# Shaping a nanobody against a Peptidase A2 domain-containing protein

The target, from Candidatus Hakubella thermalkaliphila: MIRFPYLRIGNDSYPVIPIRLYGPDGNVLTRALLDSGARISLFQADLAQAIGVDVESGEPIYLEGIGGRILGYTHTLTYEINGHTFIGRIAFSRELLISFNLPGRHGFFENFAVVFDESRQEIRLLTE

The starting nanobody: QVQLVESGGGLVQVGGSLRLSCVVSGSISGPTAIGWYRQAPGKRREMVADIIYTGSTNYAGSVKGRFTISRDNAKKTSYLQMNNVKPEDTGVYYCRLLTWKVYWGQGTQVTVSS

Folding the sequences together gives this model.
């Protein structure tokens, strides 16, 4: 079981967790907002470049979200959360303009049972 | 020390079938994904299909319904069953193993003739 306190930003707290992505040329630590409504795991393209992943070599996919449709490219990657290693399908997009990466049902939530504990202001990931 | 050996490539007629195999040797621990990628002359290498340690599979849109990926964990072998092949399926097919790092096979040529 893995636990993270919510990230405090101003007067609000958000279910944001650290995630390490692994690629051919290294790894990068980033942060991701957990949103159980996200179908596809979507990460900023700059992260792919940092780890040596050619964004456009992935399978193209259109993602419907805030303000319309965006283009991403799906890659199967190793990622790590609190020392635990997982493999999932992650889409990178050069069109992602929000402050946080968005893990989704595919590539992320399928590896966990996730508890959003508002009373304790914490996330718990229950590993299989 | 980890090695991937592909086999089963060759010449196949349009509408025919071909089965590719990838045997993994060496010690591997932890989550894995195994997949097939292809590269036609003058084009970049593209994903065809993969299967991750959970059993979940994914396919490129161009091969859905025609190709099937599977694996036999006891034999450390992945299979790509290619049915109803088309000229655009011609290329070098590579086996890819993902652990904490990426391993590639040497590639096997598939040529679809009319």
């Amino acid at each position: 079981m893995i636990r993270f306190p919510y990230l405090r930003i101003g007067n609000d707290s958000y279910p944001v967790i650290p995630i390490r992505l692994y690629g051919p040329d290294g790894n990068v630590l980033t942060r991701a907002l957990l949103d159980s409504g996200a179908r596809i795991s979507l990460f900023q393209a700059d992260l792919a470049q940092a780890i040596g992943v050619d964004v456009e070599s992935g399978e193209p996919i259109y993602l419907e979200g805030i303000g319309g449709r965006i283009l991403g490219y799906t890659h199967t990657l190793t990622y790590e959360i609190n020392g635990h290693t997982f493999i999932g399908r992650i889409a990178f997009s050069r069109e992602l303009l929000i402050s946080f990466n968005l893990p989704g049902r595919h590539g992320f939530f399928e590896n966990f049972a996730v508890v959003f504990d508002e009373s304790r202001q914490e996330i718990r990931l229950l590993t299989e | 020390q980890v090695q991937l050996v592909e086999s089963g490539g060759g010449l196949v007629q349009v509408g025919g079938s071909l089965r590719l195999s990838c045997v993994v040797s060496g010690s591997i621990s932890g989550p894995t994904a195994i997949g097939w990628y292809r590269q036609a002359p003058g084009k970049r290498r593209e994903m065809v299909a993969d299967i991750i340690y959970t059993g979940s599979t994914n396919y490129a849109g161009s091969v859905k319904g025609r190709f099937t990926i599977s694996r036999d964990n006891a034999k450390k072998t992945s299979y790509l069953q290619m049915n109803n092949v088309k000229p655009e399926d011609t290329g070098v097919y590579y086996c890819r193993l993902l652990t904490w790092k990426v391993y590639w096979g040497q590639g096997t040529q598939v040529t679809v003739s009319s």

The site lies mainly on target strands, including Thr76 to Glu80 and Thr85 to Arg89, bordered by helix and loop residues. Numbering is sequential along each chain, with no antibody scheme. All structures and effects here are computed expectations, and real binding may differ. Each variant is compared with the reference, the best design so far.

## The CDR loops on the central strands

Binder Thr57 grazes target Arg89, while binder Leu98 rests on target Thr76, Leu77 and Ile87. What does Thr57→Asp/Leu98→Thr do to predicted affinity? It raises it, and this variant becomes the reference. Asp57 still only grazes Arg89, and Thr98 keeps just Leu77. Binder Met47 gains a backbone hydrogen bond with target Ser57, and binder Val102 meets target Pro24, though binder Tyr53 loses its bond to target Asn111. The binder may settle differently, but neither replacement can be credited alone.

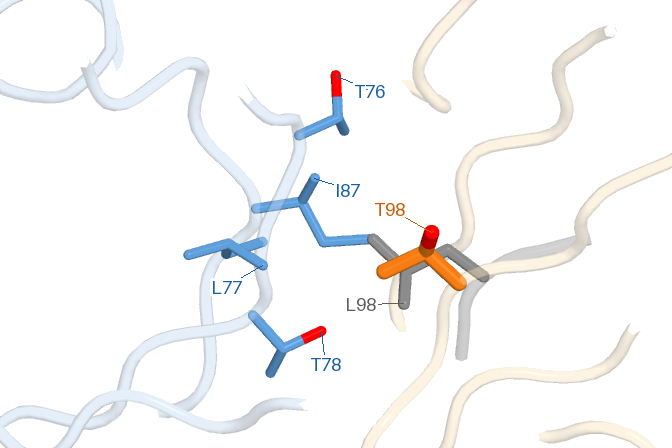
Leu98→Thr beside target Thr76, Leu77, Thr78 and Ile87, with the old side chain gray, the new one orange and target residues blue. Here and below, any dashes link polar atoms that lie close in one sampled model; some don't hold up in repeat predictions, and the text doesn't count them.

Binder Pro31, in CDR1, lies against target Ile87. What affinity change is expected for Pro31→Val? A large decrease. No reliable binding arrangement emerges. Valine is also nonpolar, so the missing ingredient may be proline's ring, which restrains the loop.

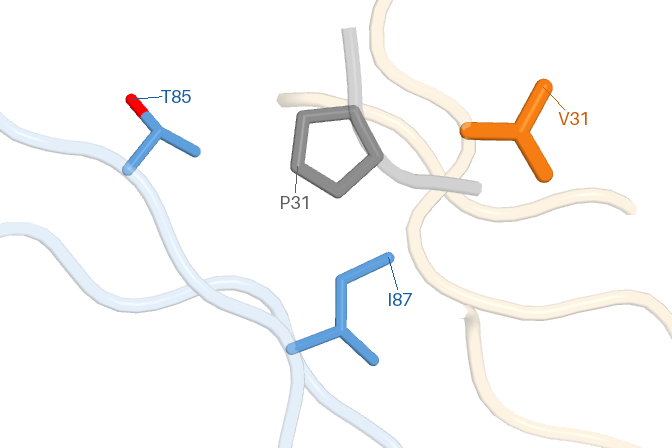
Pro31→Val, laid onto the earlier design's pose, near target Thr85 and Ile87.

Binder Thr99 hydrogen-bonds through its backbone to target Thr78. Does Thr99→Ile damage the interface? Yes, predicted binding suffers badly, and the complex cannot be placed with confidence. Isoleucine has the same backbone, so that bond alone does not explain the result. Perhaps the position needs a smaller or more polar side chain.

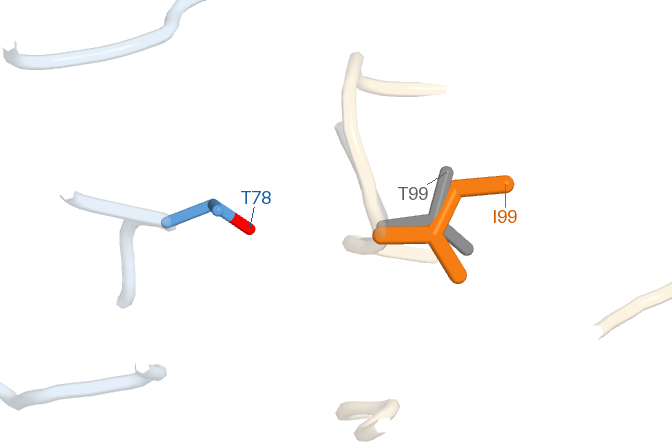
Thr99→Ile beside target Thr78.

## CDR3 and CDR1 toward the rim

Binder Trp100 only brushes target Tyr22 and Thr78. Would Trp100→Lys count as affinity maturation? Yes, predicted affinity improves greatly, and the replacement is carried forward. Lys100 lies against target Tyr22 and forms a salt bridge with target Glu80. Binder Pro31 also reaches target Thr85, while the Met47 backbone bond disappears. Lysine probably suits this spot twice over, offering hydrocarbon to the ring and positive charge to the acid.

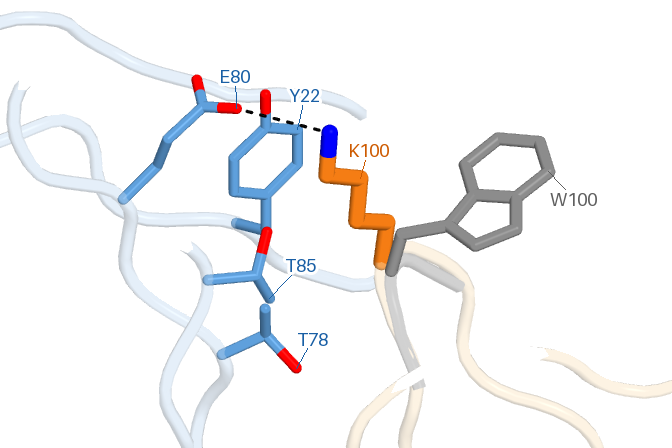
Trp100→Lys among target Tyr22, Thr78, Glu80 and Thr85.

Binder Thr32 makes only glancing contact with target Ile87. What does Thr32→Asn do to modelled affinity? It leaves it about unchanged, so the reference stays. Asn32 is equally peripheral. Binder Pro31, Ile52 and Lys100 gain packing while Ala33 and Thr98 lose some, and these shifts may simply cancel.

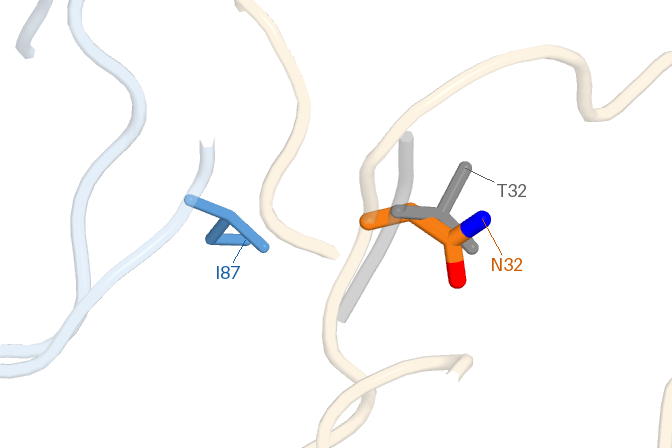
Thr32→Asn near target Ile87.

Binder Asp50 hydrogen-bonds to target Thr76 and pairs with target Arg89, while binder Tyr53 covers target Phe86 and Ile87. What change is expected from Asp50→Ser/Tyr53→Ile? A steep decrease in affinity, with no trustworthy pose. A charge and an aromatic ring go together, so this variant cannot tell us which matters more.

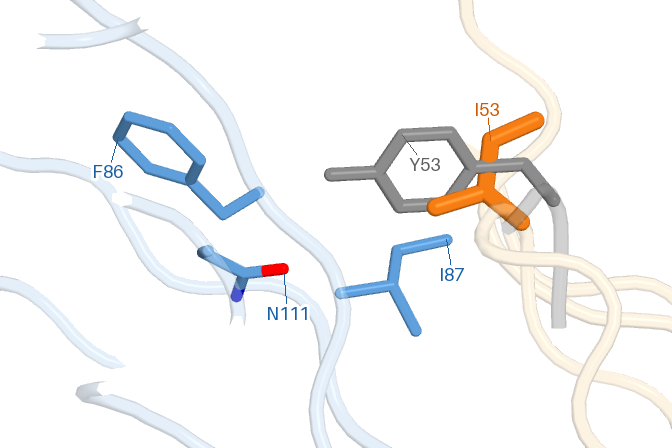
Tyr53→Ile, laid onto the earlier design's pose, near target Phe86, Ile87 and Asn111.

Binder Val102 sits on target Pro24. Does Val102→Ile harm the interface? No, binding is predicted to benefit, and this becomes the reference. Ile102 keeps the contact, and binder Met47 now packs against target Glu59. The extra carbon plausibly covers the nonpolar proline ring more fully.

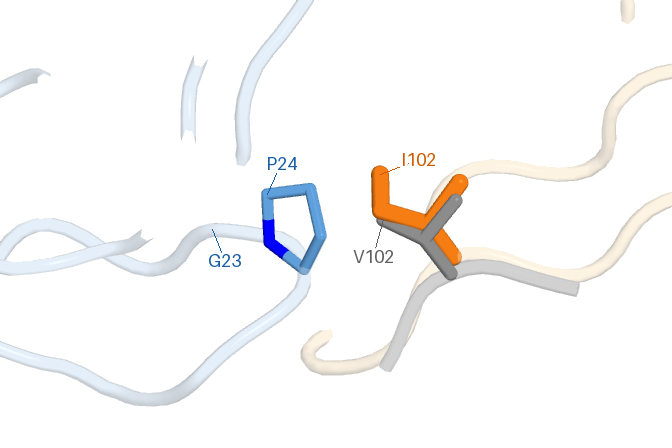
Val102→Ile beside target Gly23 and Pro24.

Binder Pro31 now touches both target Thr85 and Ile87. Is Pro31→Leu an affinity-maturing change? No, predicted affinity erodes sharply, and no dependable pose is found. With valine and leucine faring alike, proline's shape or backbone restraint seems to matter more than nonpolar bulk.

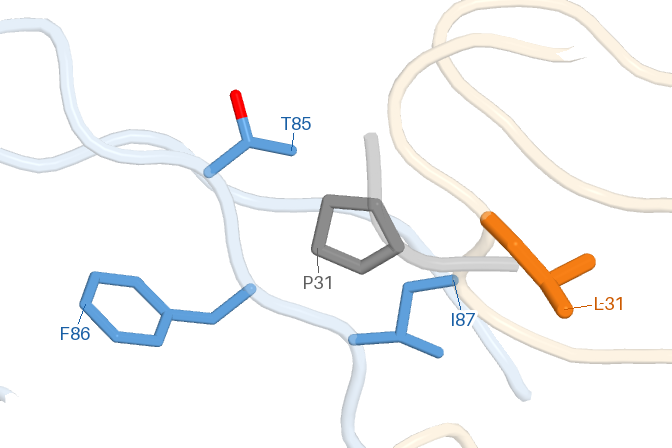
Pro31→Leu, laid onto the earlier design's pose, near target Thr85, Phe86 and Ile87.

## CDR2 and the patches around it

Binder Tyr59 scarcely reaches target Glu59. What does Tyr59→Trp do to computed affinity? It leaves it much the same, and tyrosine stays. The larger ring makes no firmer contact, presumably because this position lies at the edge of the interface.

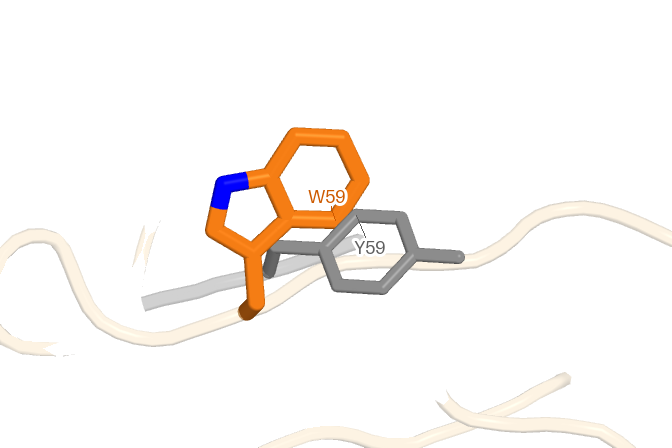
Tyr59→Trp, with no target residue close enough to be drawn.

Return to binder Asp50, which holds target Thr76 and Arg89. What is expected from Asp50→Ser alone? A large decrease in affinity. Ser50 hardly reaches Thr76, the salt bridge is gone, and binder Ser56 loses its hydrogen bonds to Arg89 too. The carboxylate seems to position that arginine for a wider network. This replacement could by itself account for the drop seen with Asp50→Ser/Tyr53→Ile.

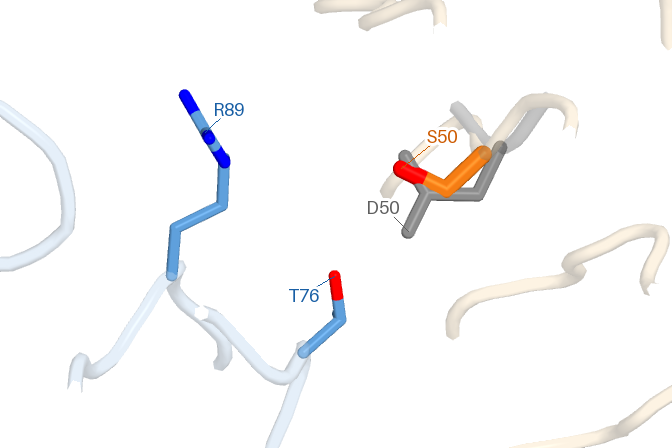
Asp50→Ser beside target Thr76 and Arg89.

Binder Tyr53 leans on target Phe86 and Ile87. Does Tyr53→Gly damage the interface? Yes, predicted binding suffers, though less than with Asp50→Ser. Gly53 makes no lasting contact. The likely cost is the lost cover over these hydrophobic residues, perhaps along with a floppier loop.

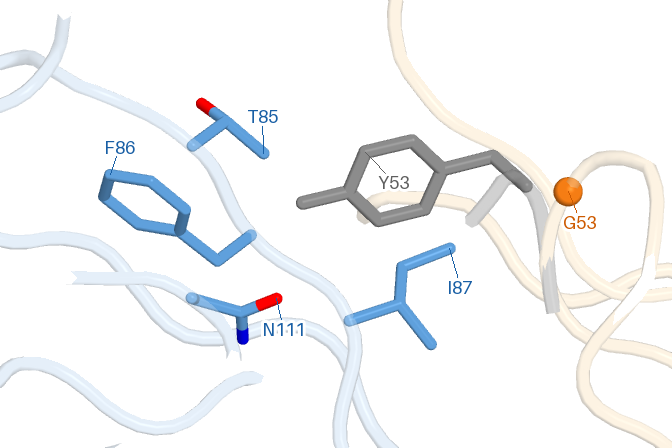
Tyr53→Gly near target Thr85, Phe86, Ile87 and Asn111.

Take that same tyrosine together with binder Ile102, which rests on target Pro24. Would Tyr53→Ser/Ile102→Thr mature affinity? No, it is predicted to erode it. Ser53 has no stable contact, Thr102 still meets Pro24, and other contacts reshuffle, with binder Ala33 leaving target Ile87. Losing the ring fits the glycine result, but the two effects cannot be separated.

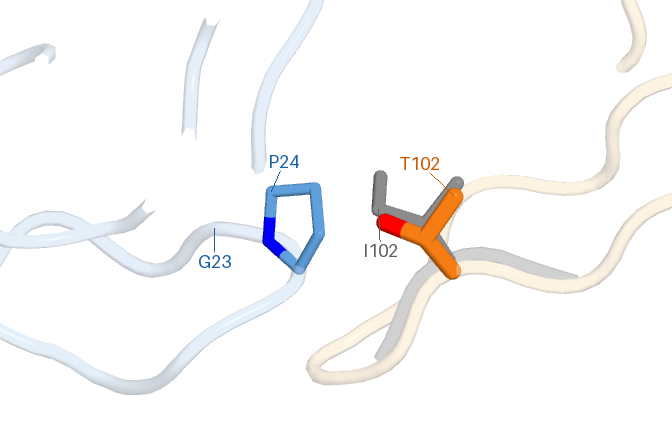
Ile102→Thr beside target Gly23 and Pro24.

Now consider binder Ile102 on target Pro24 by itself. What does Ile102→Ser do to predicted affinity? It lowers it. Ser102 only skims the proline. Since isoleucine beats both valine and serine, this spot appears to reward nonpolar surface with enough reach.

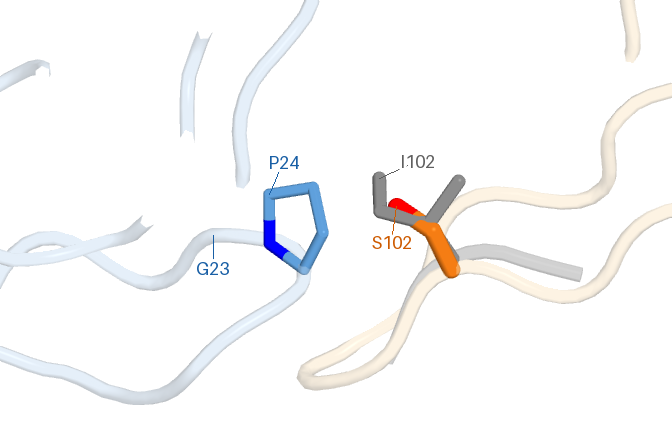
Ile102→Ser beside target Gly23 and Pro24.

Binder Asp57 sits at the fringe of target Arg89. What affinity change is expected for Asp57→Ser? None to speak of, and aspartate stays. Ser57 is just as marginal, so the charge seems to contribute little. That hints that Leu98→Thr drove the first variant's gain, although it is never tested alone.

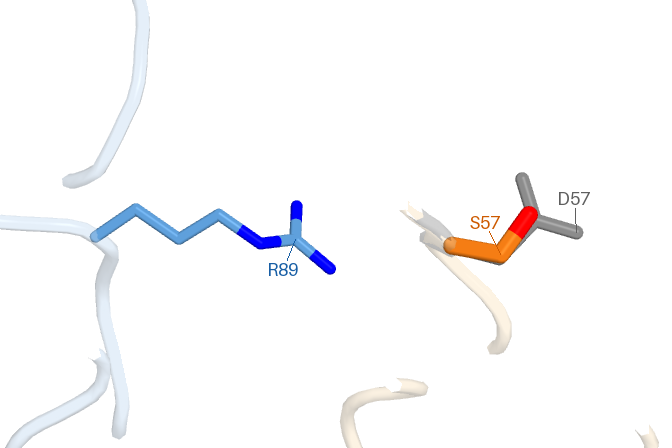
Asp57→Ser near target Arg89.

Binder Ala33 nestles against target Ile87. Does Ala33→Pro damage the interface? Yes, modelled binding suffers severely. Pro33 still touches Ile87, but binder Pro31 loses target Thr85 and Ile87, and binder Tyr53 loses Ile87 as well. A proline here probably distorts the backbone and displaces its neighbours.

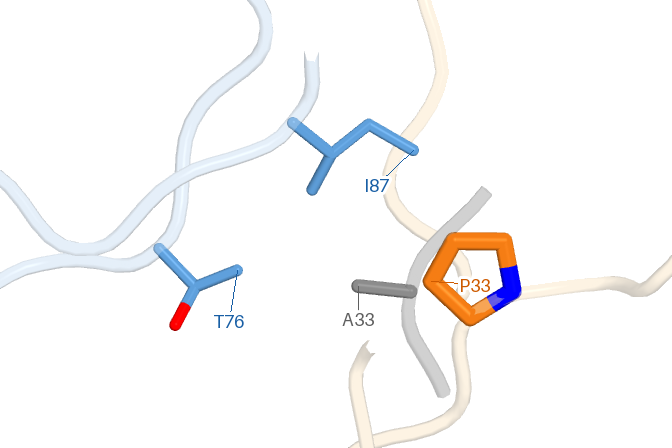
Ala33→Pro beside target Thr76 and Ile87.

Binder Thr54 lightly touches target Asn111, and binder Arg96 hydrogen-bonds to the backbone of target Thr76. Would Thr54→Asp/Arg96→Asn be affinity-maturing? No, predicted affinity erodes heavily. Asp54 puts negative charge near target Glu110, the shorter Asn96 holds no steady contact, and binder Met47 leaves target Glu59. Repulsion, the lost bond or both may be responsible.

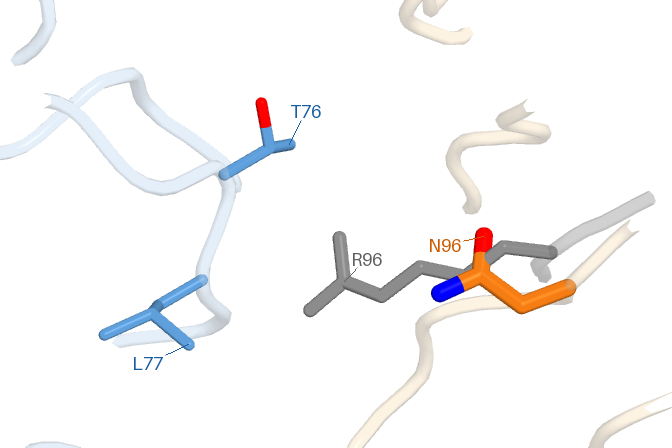
Arg96→Asn near target Thr76 and Leu77.

## The whole interface

The best design carries Thr57→Asp/Leu98→Thr/Trp100→Lys/Val102→Ile. It is predicted to bind far better than the start, with a confidently modelled interface.

Its sequence: QVQLVESGGGLVQVGGSLRLSCVVSGSISGPTAIGWYRQAPGKRREMVADIIYTGSDNYAGSVKGRFTISRDNAKKTSYLQMNNVKPEDTGVYYCRLTTKKIYWGQGTQVTVSS

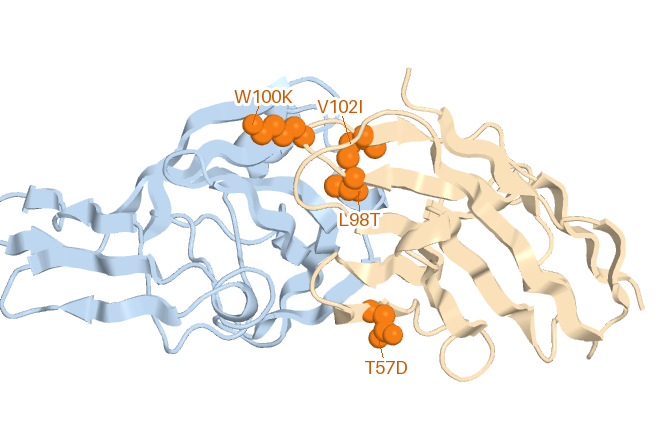
The final complex, with the target pale blue, the binder pale orange and the side chains that differ from the start as orange spheres.

What does this target want? At the centre, the predictions favor an acid at binder position 50 to engage target Thr76 and Arg89, supported by binder Ser56. Around target Ile87 they favor close packing from the binder: proline at 31, a small alanine at 33 and an aromatic ring at 53, with Ile52 alongside.

In CDR3, they favor lysine at 100, to meet target Tyr22 and Glu80, and isoleucine at 102, to cover target Pro24. Threonine is preferred to isoleucine at 99. Thr98 and Arg96 are worth keeping, though each is tested only in a pair. Binder positions 32, 57 and 59 tolerate the replacements tried.

The predictions argue against replacing binder Pro31, putting proline at 33, removing the charge at 50, or shrinking 53 or 102 to glycine or serine. More tentatively, they discourage placing an acid near target Glu110.